Substitutions in a minibinder against 3-isopropylmalate dehydratase small subunit 1

The target is 3-isopropylmalate dehydratase small subunit 1 from Pseudomonadota.

Target sequence: MSRLWLFEETINTDVLAPGFYMKSPLAELSQHCLEAVRPEFASKVKKGDVLLAGDNMGVGSSREQAAEVLKFLGISCIIAKSFAGIFYRNAINLGLPAFLLPKDIQLPKEFVDGSSVVFDFENSILFLEGSGIQINLEPLPAFLQELINDGGLVPHLEKRFEEK

Starting binder sequence: GNTITFSVPEEEVDSGEAKELTVEDDDGNEYVVLYFPGNSENELLVFLFDKDSPLVADADYTSELEDGRYYVTITDPVFDPSQ

Here is the predicted structure of the unmutated complex.
């Protein structure tokens, strides 16, 4: 059972991975993930949870730790109206699924913060559990889907070198 | 500092297939770039890795579309496989 973490705010990289903790071990840094806007996130997030954000998800610096902390905490999927390009690349590099909401679709009102959801990566669907309500996300292009399925760019490249 | 710059025509950016280039930084170190359409209209998605091993380079980059070409600047690529 997965929880939806819904954010209306623009989430920048300093909110995801605070600069004060950037030299700390990843486990310590992750305890401060999103604390400026959702103090309970790091202590309550569970493996498999889904994060839904608005525009410009991950805007700010290029710090890979902003995506890395979400993966470390067990976020299974990030969904946003748009992503900052470097953050998106970093998520894909780490094998963390990142999907766009369709531009012409309003989020059904039944999807609220704390909703119980099921994410279907293969079909790019987010289901609201216990109902017939779902969101059809913009599918990832095949190459990006392959990177995610391999677990990120490094595992993907390891396969490439094994085939030689 | 170590900088990689390159440009590609807009028509060579293909949503069906990532494209590859071999590039050099200011010190002559070689890298492979994969580029792909970004999820914003005027941006590329850029991956940077070593030519001869599965090491991903940690690097910041900008991409801008101007006059039918994408111009990419990558700064300070570092092969740091864990940190």
């Amino acid at each position: 059972m997965s929880r939806l973490w819904l954010f209306e705010e623009t989430i920048n990289t300093d909110v995801l991975a605070p600069g004060f903790y950037m030299k700390s071990p990843l486990a310590e840094l992750s305890q401060h993930c999103l604390e400026a806007v959702r103090p309970e996130f790091a202590s309550k997030v569970k493996k498999g949870d889904v994060l839904l954000a608005g525009d410009n998800m991950g805007v700010g610096s290029s710090r890979e730790q902003a995506a890395e902390v979400l993966k470390f905490l067990g976020i299974s999927c990030i969904i946003a109206k748009s992503f900052a390009g470097i953050f998106y690349r970093n998520a894909i590099n780490l094998g963390l699924p990142a999907f766009l909401l369709p531009k012409d679709i309003q989020l059904p009102k039944e999807f609220v913060d704390g909703s119980s959801v099921v994410f279907d990566f293969e079909n790019s669907i987010l289901f609201l559990e216990g109902s017939g309500i779902q969101i059809n996300l913009e599918p990832l292009p095949a190459f990006l889907q392959e990177l995610i399925n391999d677990g990120g760019l490094v595992p993907h490249l390891e396969k490439r070198f094994e085939e030689k | 500092g170590n900088t990689i710059t390159f440009s590609v025509p807009e028509e060579e950016v293909d949503s069906g297939e990532a494209k590859e280039l071999t590039v050099e930084d200011d010190d002559g170190n070689e890298y492979v770039v994969l580029y792909f359409p970004g999820n914003s209209e005027n941006e590329l998605l850029v991956f940077l890795f070593d030519k001869d091993s599965p090491l991903v380079a940690d690097a910041d980059y900008t991409s801008e579309l101007e006059d039918g070409r994408y111009y990419v600047t990558i700064t300070d690529p570092v092969f740091d496989p864990s940190q």

All structures and outcomes below are computed, so the effects are plausible predictions that no measurement has confirmed.

Step 1. D60T leaves the modelled interaction about as strong as in the starting binder. Asp60, in a binder loop, only grazes the target's Ser62 and Ile86. Threonine rests against Ser62 and hydrogen-bonds to it, while binder Asn39 loses contact with target Leu100. These changes bring no net benefit, and the starting binder remains the working design, against which a new substitution is compared.

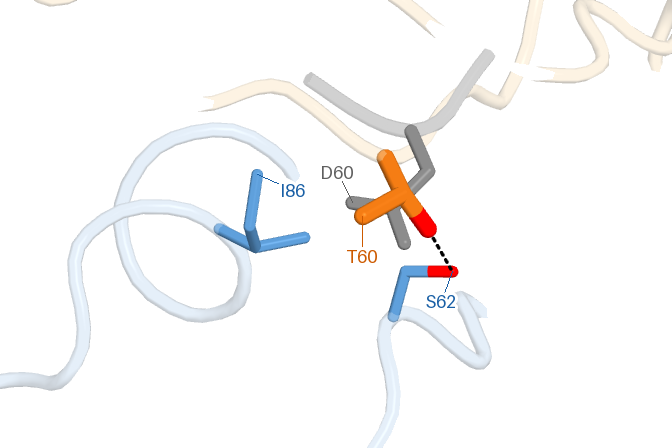
D60T beside target Ser62 and Ile86, with the old side chain in gray, the new one in orange and target residues in blue. These views use one predicted model apiece and draw its polar contacts as dashes; the description keeps to bonds found in a majority of the models.

Step 2. With E20D, the modelled interaction gets weaker. Glu20, on the binder's second strand, forms a salt bridge with target Arg160, and the shorter aspartate keeps it. Elsewhere, binder Asp58 gains a salt bridge with target Arg89, but the backbone of binder Val46 loses its hydrogen bond to that arginine. Reaching Arg160 with a shorter side chain may shift the binder unfavorably. Glu20 is retained.

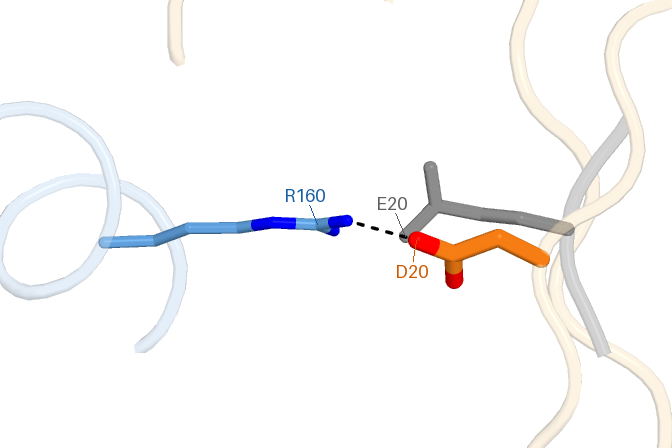
E20D shown with target Arg160.

Step 3. P54S makes the modelled interaction much weaker. Pro54 lies in a binder loop, against Leu157, Glu158 and Phe161 of a target helix. With serine there, the binder cannot be placed reliably on the target. Proline offers a nonpolar ring and restricts the backbone, so the likely cost is lost packing, a looser loop or both. The substitution is dropped.

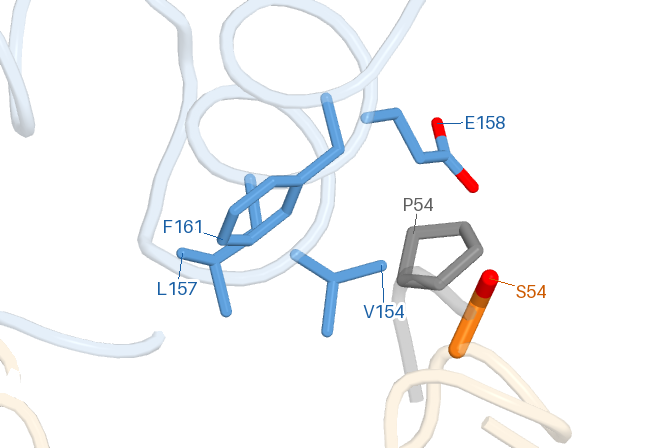
P54S with target Val154, Leu157, Glu158 and Phe161.

Step 4. D52T has no appreciable effect on the modelled interaction. Aspartate and threonine at this binder loop position both merely brush target Phe161, which suggests that the side chain is too peripheral for its charge to matter much. The working design keeps Asp52.

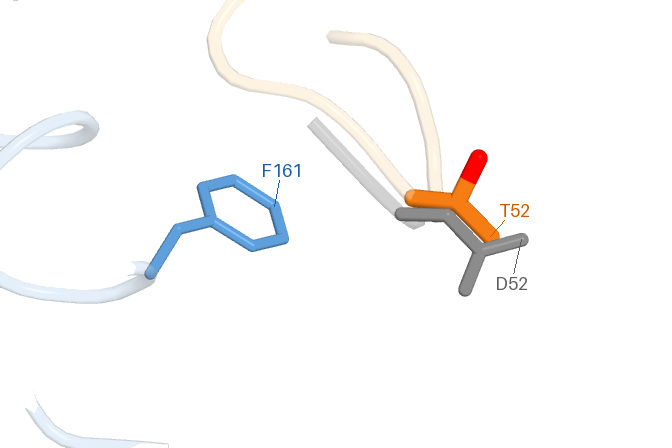
D52T next to target Phe161.

Step 5. F47W weakens the modelled interaction. Phe47, on the binder's fourth strand, nestles among the target's Arg89, Ile92, Asn93, Leu144, Leu147 and Leu153. Tryptophan reaches target Phe143 and hydrogen-bonds to Asn93, but gives up Ile92. Binder Asn39 and Val56 also lose touch with target Leu100 and Val154, respectively, and binder Asp58 moves away from target Glu64. The larger ring probably sits less well in this mostly nonpolar site and displaces the binder. Phe47 stays.

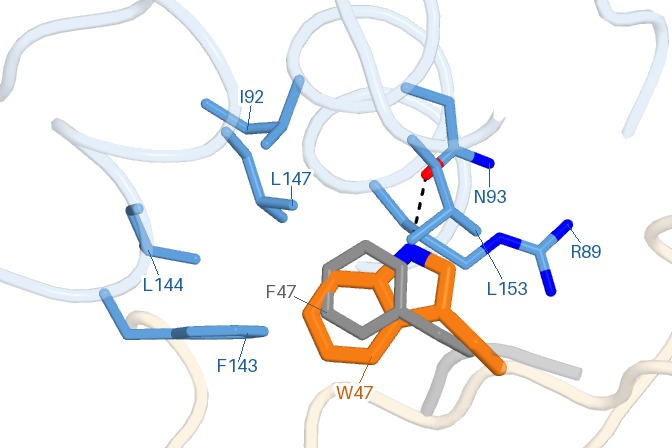
F47W among target Arg89, Ile92, Asn93, Phe143, Leu144, Leu147 and Leu153.

Step 6. After D60M, the modelled interaction is far weaker, and no dependable arrangement of the complex emerges. The slight contacts of binder Asp60 with target Ser62 and Ile86 do not explain so large an effect. Since threonine is tolerated here, the loop may need a short polar residue and lack room for a long nonpolar one. Methionine is not adopted.

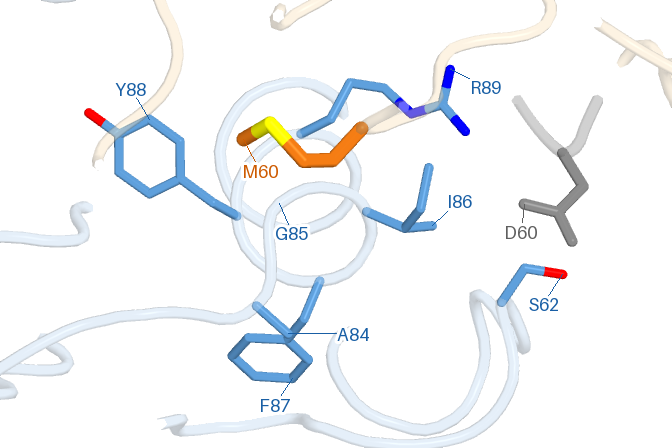
D60M, laid onto the earlier design's pose, with target Ser62 and the stretch from Ala84 to Arg89.

Step 7. L34K yields a weaker modelled interaction. Leu34, on the binder's third strand, lies at the margin of target Phe143. Lysine makes fuller contact with that ring but brings a positive charge close to target Arg160. Repulsion plausibly outweighs the added packing, and Leu34 is kept.

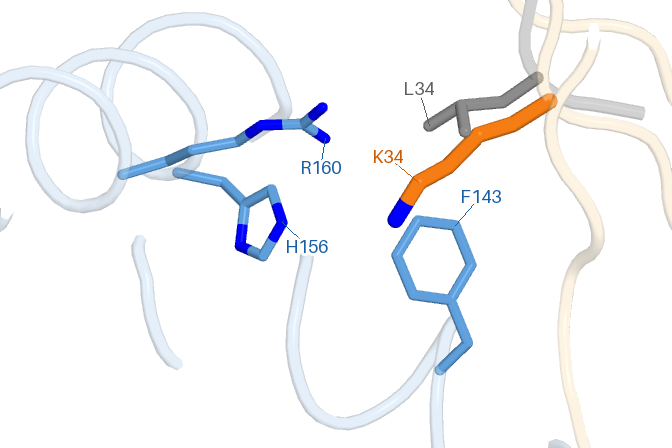
L34K near target Phe143, His156 and Arg160.

Step 8. N39I strengthens the modelled interaction. Asn39, in a binder loop, lies against target Tyr88 and Leu100, and isoleucine touches the same residues. A branched hydrocarbon probably suits this aromatic and aliphatic surface better than an amide, which is costly to shield from water without a hydrogen-bond partner. The gain comes even though binder Phe47 loses contact with target Leu144. N39I enters the working design.

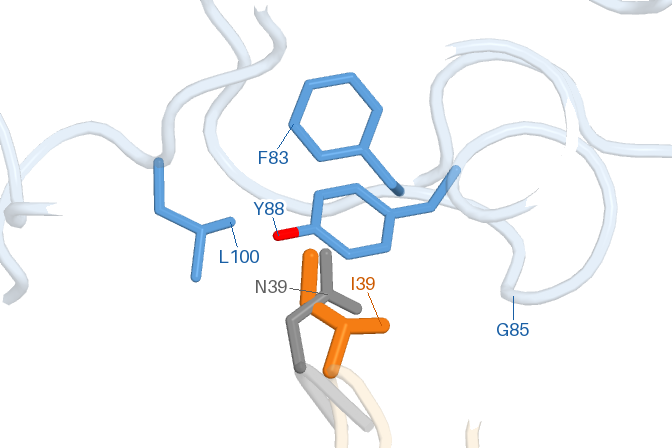
N39I with target Phe83, Gly85, Tyr88 and Leu100.

Step 9. The modelled interaction becomes much weaker with V46Q. Val46, on the binder's fourth strand, hydrogen-bonds to target Arg89 through its backbone. Glutamine loses this bond and is left only skimming the arginine. Because the bond belongs to the main chain, the effect is presumably indirect: valine favors strand geometry and may hold the backbone in position. The working design retains Val46.

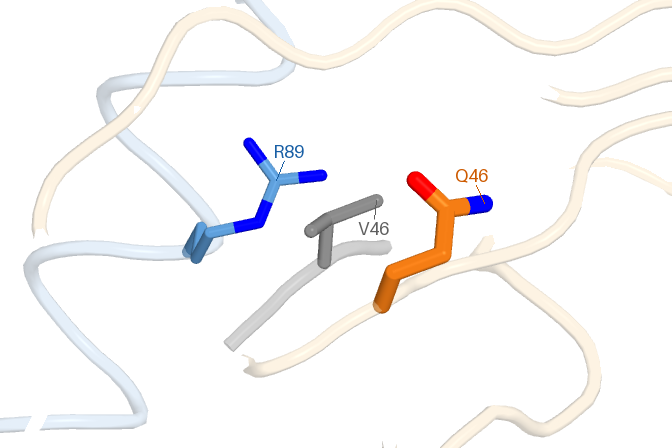
V46Q alongside target Arg89.

Step 10. D58H leaves the modelled interaction essentially unchanged. Asp58, in a binder loop, sits near the like-charged target Glu64. Histidine removes that pairing, leans against Glu64 and hydrogen-bonds to it. The local chemistry looks more favorable, but the contacts do not explain the absence of a gain. The substitution is not carried forward.

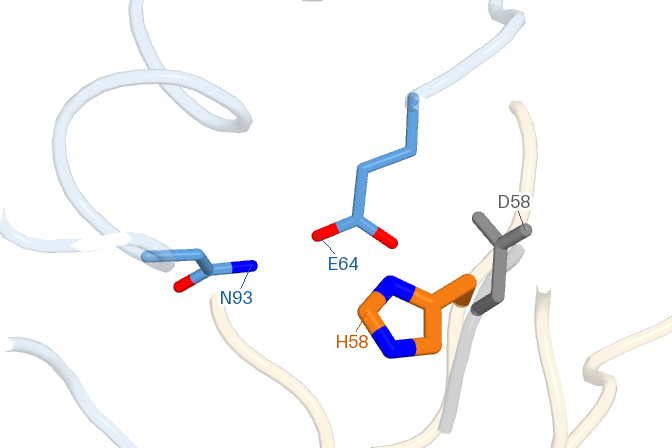
D58H with target Glu64 and Asn93.

Step 11. F49D sharply weakens the modelled interaction. Phe49, on the binder's fourth strand, covers target Leu157 and lies along Arg160. The aspartate variant has no well-defined position on the target. Although a carboxylate could in principle pair with Arg160, it cannot replace a broad nonpolar face against Leu157, and this probably accounts for the loss. Phe49 is retained.

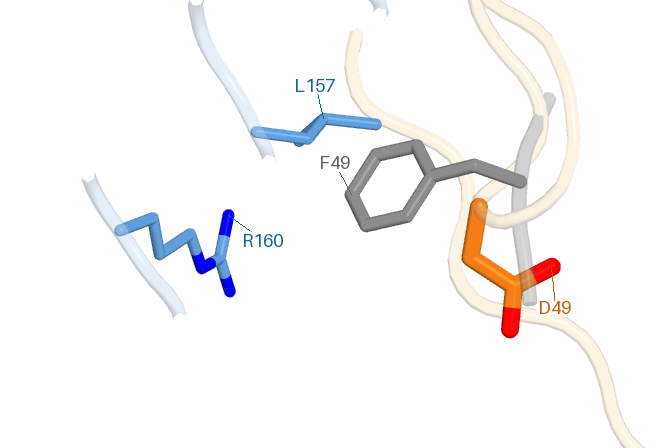
F49D, laid onto the earlier design's pose, with target Leu157 and Arg160.

Step 12. With D58R, the modelled interaction holds roughly steady. Arginine lies against target Glu64 and turns the like-charge pairing of binder Asp58 into a salt bridge. Together with the histidine result, this suggests that charge here contributes little, perhaps because water screens it. Asp58 remains in the working design.

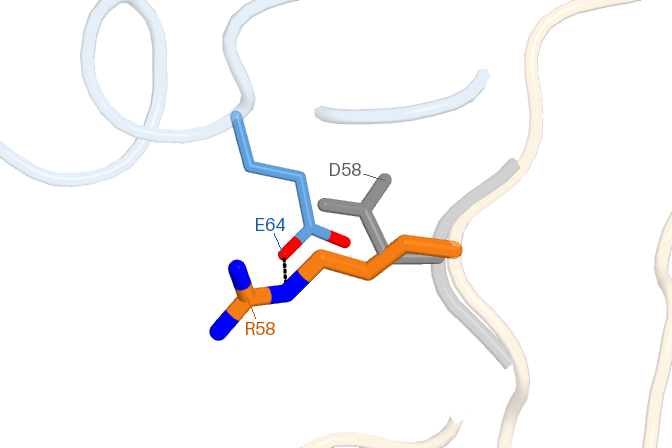
D58R beside target Glu64.

Step 13. P54R gives a weaker modelled interaction. Arginine makes no lasting contact with the target, so the binder loses the packing of Pro54 against target Leu157, Glu158 and Phe161, and no salt bridge to Glu158 replaces it. Binder Phe49 also shifts from target Arg160 to Phe161. As with serine, though less severely, a flexible polar residue seems a poor substitute for the compact ring. Pro54 stays.

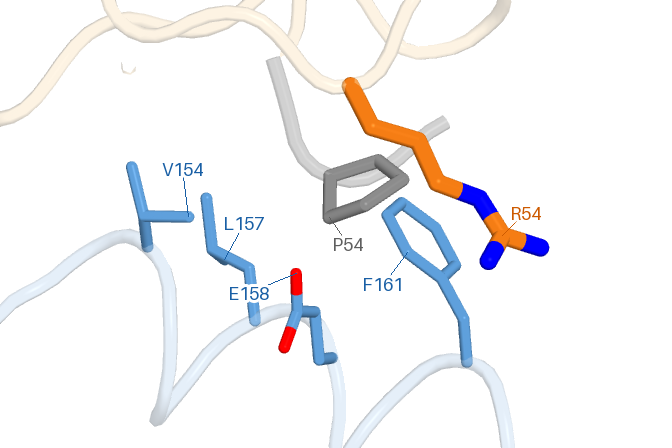
P54R with target Val154, Leu157, Glu158 and Phe161.

Step 14. F36W reduces the strength of the modelled interaction. Phe36, on the binder's third strand, contacts the target's Pro141, Phe143 and Leu144. Tryptophan keeps Pro141 and Phe143 but loses Leu144, and binder Phe49 parts from target Arg160. The wider rigid ring may be too bulky to settle against Leu144. It is not adopted.

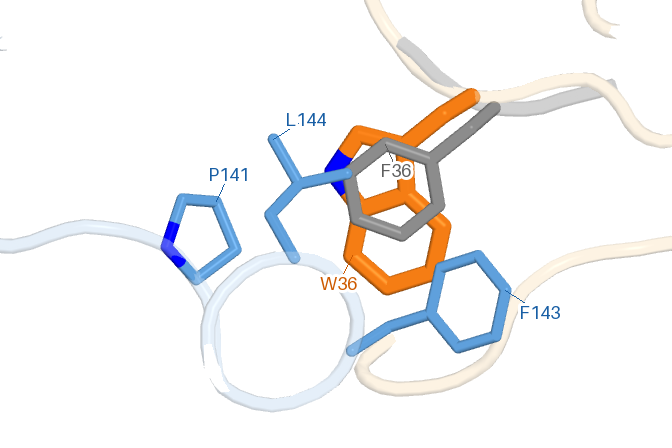
F36W against target Pro141, Phe143 and Leu144.

Step 15. Under E20M, the modelled interaction gets weaker. Methionine cannot form the salt bridge of binder Glu20 and only glances off target Arg160, which also loses its contact with binder Phe49. Taken with the aspartate result, this implies that the position needs both the negative charge and the reach of glutamate. Glu20 is kept.

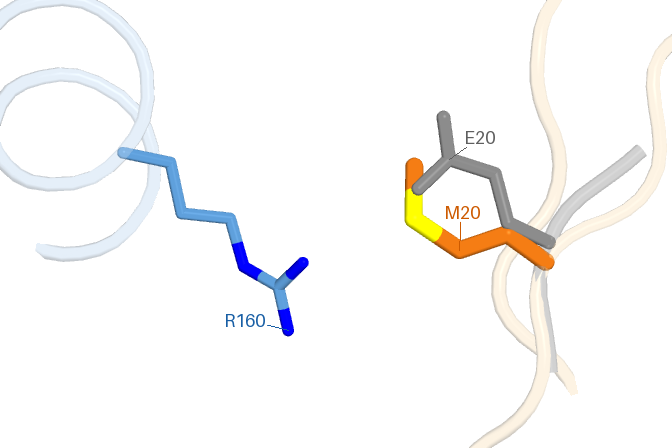
E20M shown with target Arg160.

Step 16. Y61L also weakens the modelled interaction. Tyr61, on the binder's fifth strand, rests on target Ile86 and Arg89. Leucine keeps only Ile86, and the backbone of binder Ala59 loses its hydrogen bond to Arg89. The flat aromatic ring probably helps to hold the arginine where the backbone can engage it. The working design keeps Tyr61.

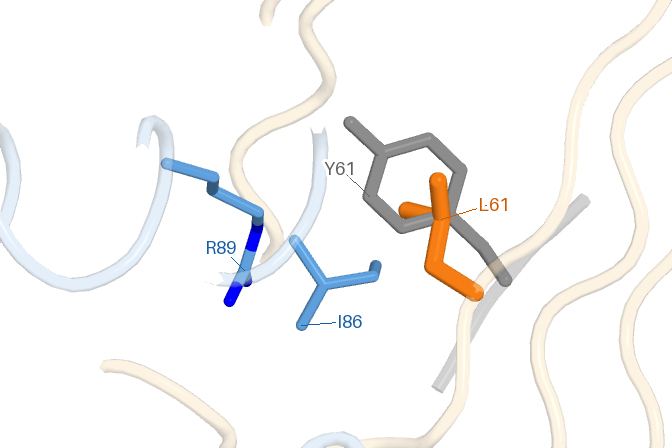
Y61L with target Ile86 and Arg89.

Step 17. With F36M, the modelled interaction gets stronger. Methionine keeps the contacts of binder Phe36 with target Pro141 and Leu144 and releases Phe143. Binder Leu34 now settles against Phe143, and binder Phe47 regains Leu144. In contrast to tryptophan, the slimmer, flexible side chain appears to leave room for its neighbors to close on the target. F36M joins the working design.

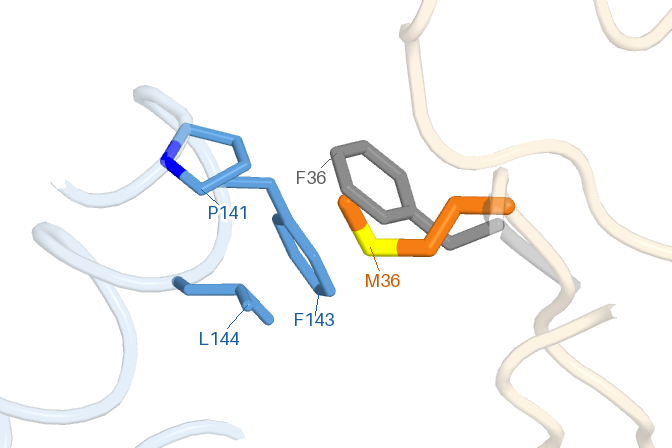
F36M against target Pro141, Phe143 and Leu144.

The best design overall is F36M+N39I, whose modelled interaction is much stronger than that of the starting binder and whose interface is predicted with confidence.

Final binder sequence: GNTITFSVPEEEVDSGEAKELTVEDDDGNEYVVLYMPGISENELLVFLFDKDSPLVADADYTSELEDGRYYVTITDPVFDPSQ

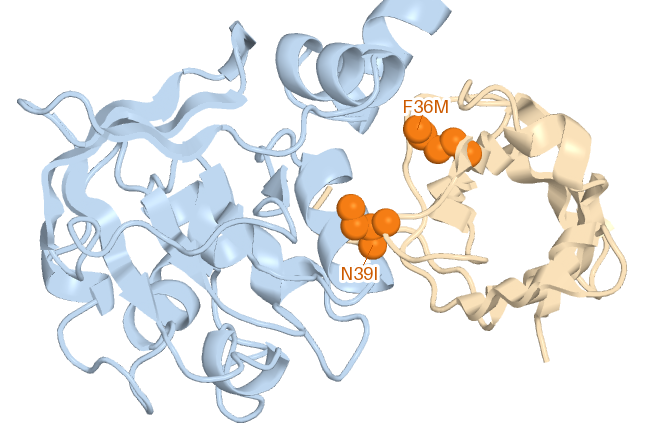
The whole final complex, with the target in pale blue, the binder in pale orange and the side chains that differ from the start as orange spheres.

For this target, the predictions favor closely fitted nonpolar side chains over a largely helical surface. The binder does best with phenylalanine at 47, against target Ile92, Leu144, Leu147 and Leu153, and with Phe49 and Pro54 over target Leu157. They also favor a flexible nonpolar residue such as methionine at binder position 36, beside target Pro141 and Leu144, and isoleucine at 39, against target Tyr88 and Leu100. Binder Ala18, Leu45 and Val56 add further packing but are not varied here.

The favored polar contacts center on the target's arginines. Arg89 is held by the backbones of binder Val46 and Ala59, apparently supported by valine's strand preference and the ring of binder Tyr61. Target Arg160 is best met by glutamate at binder position 20, without a positive charge at 34.

The predictions disfavor tryptophan at binder positions 36 and 47, polar or charged replacements at 46, 49 and 54, leucine at 61, and methionine at 60, where a short polar residue suffices. The substitutions tried at binder positions 52 and 58 make little difference to predicted binding, even when they add a hydrogen bond or salt bridge to target Glu64.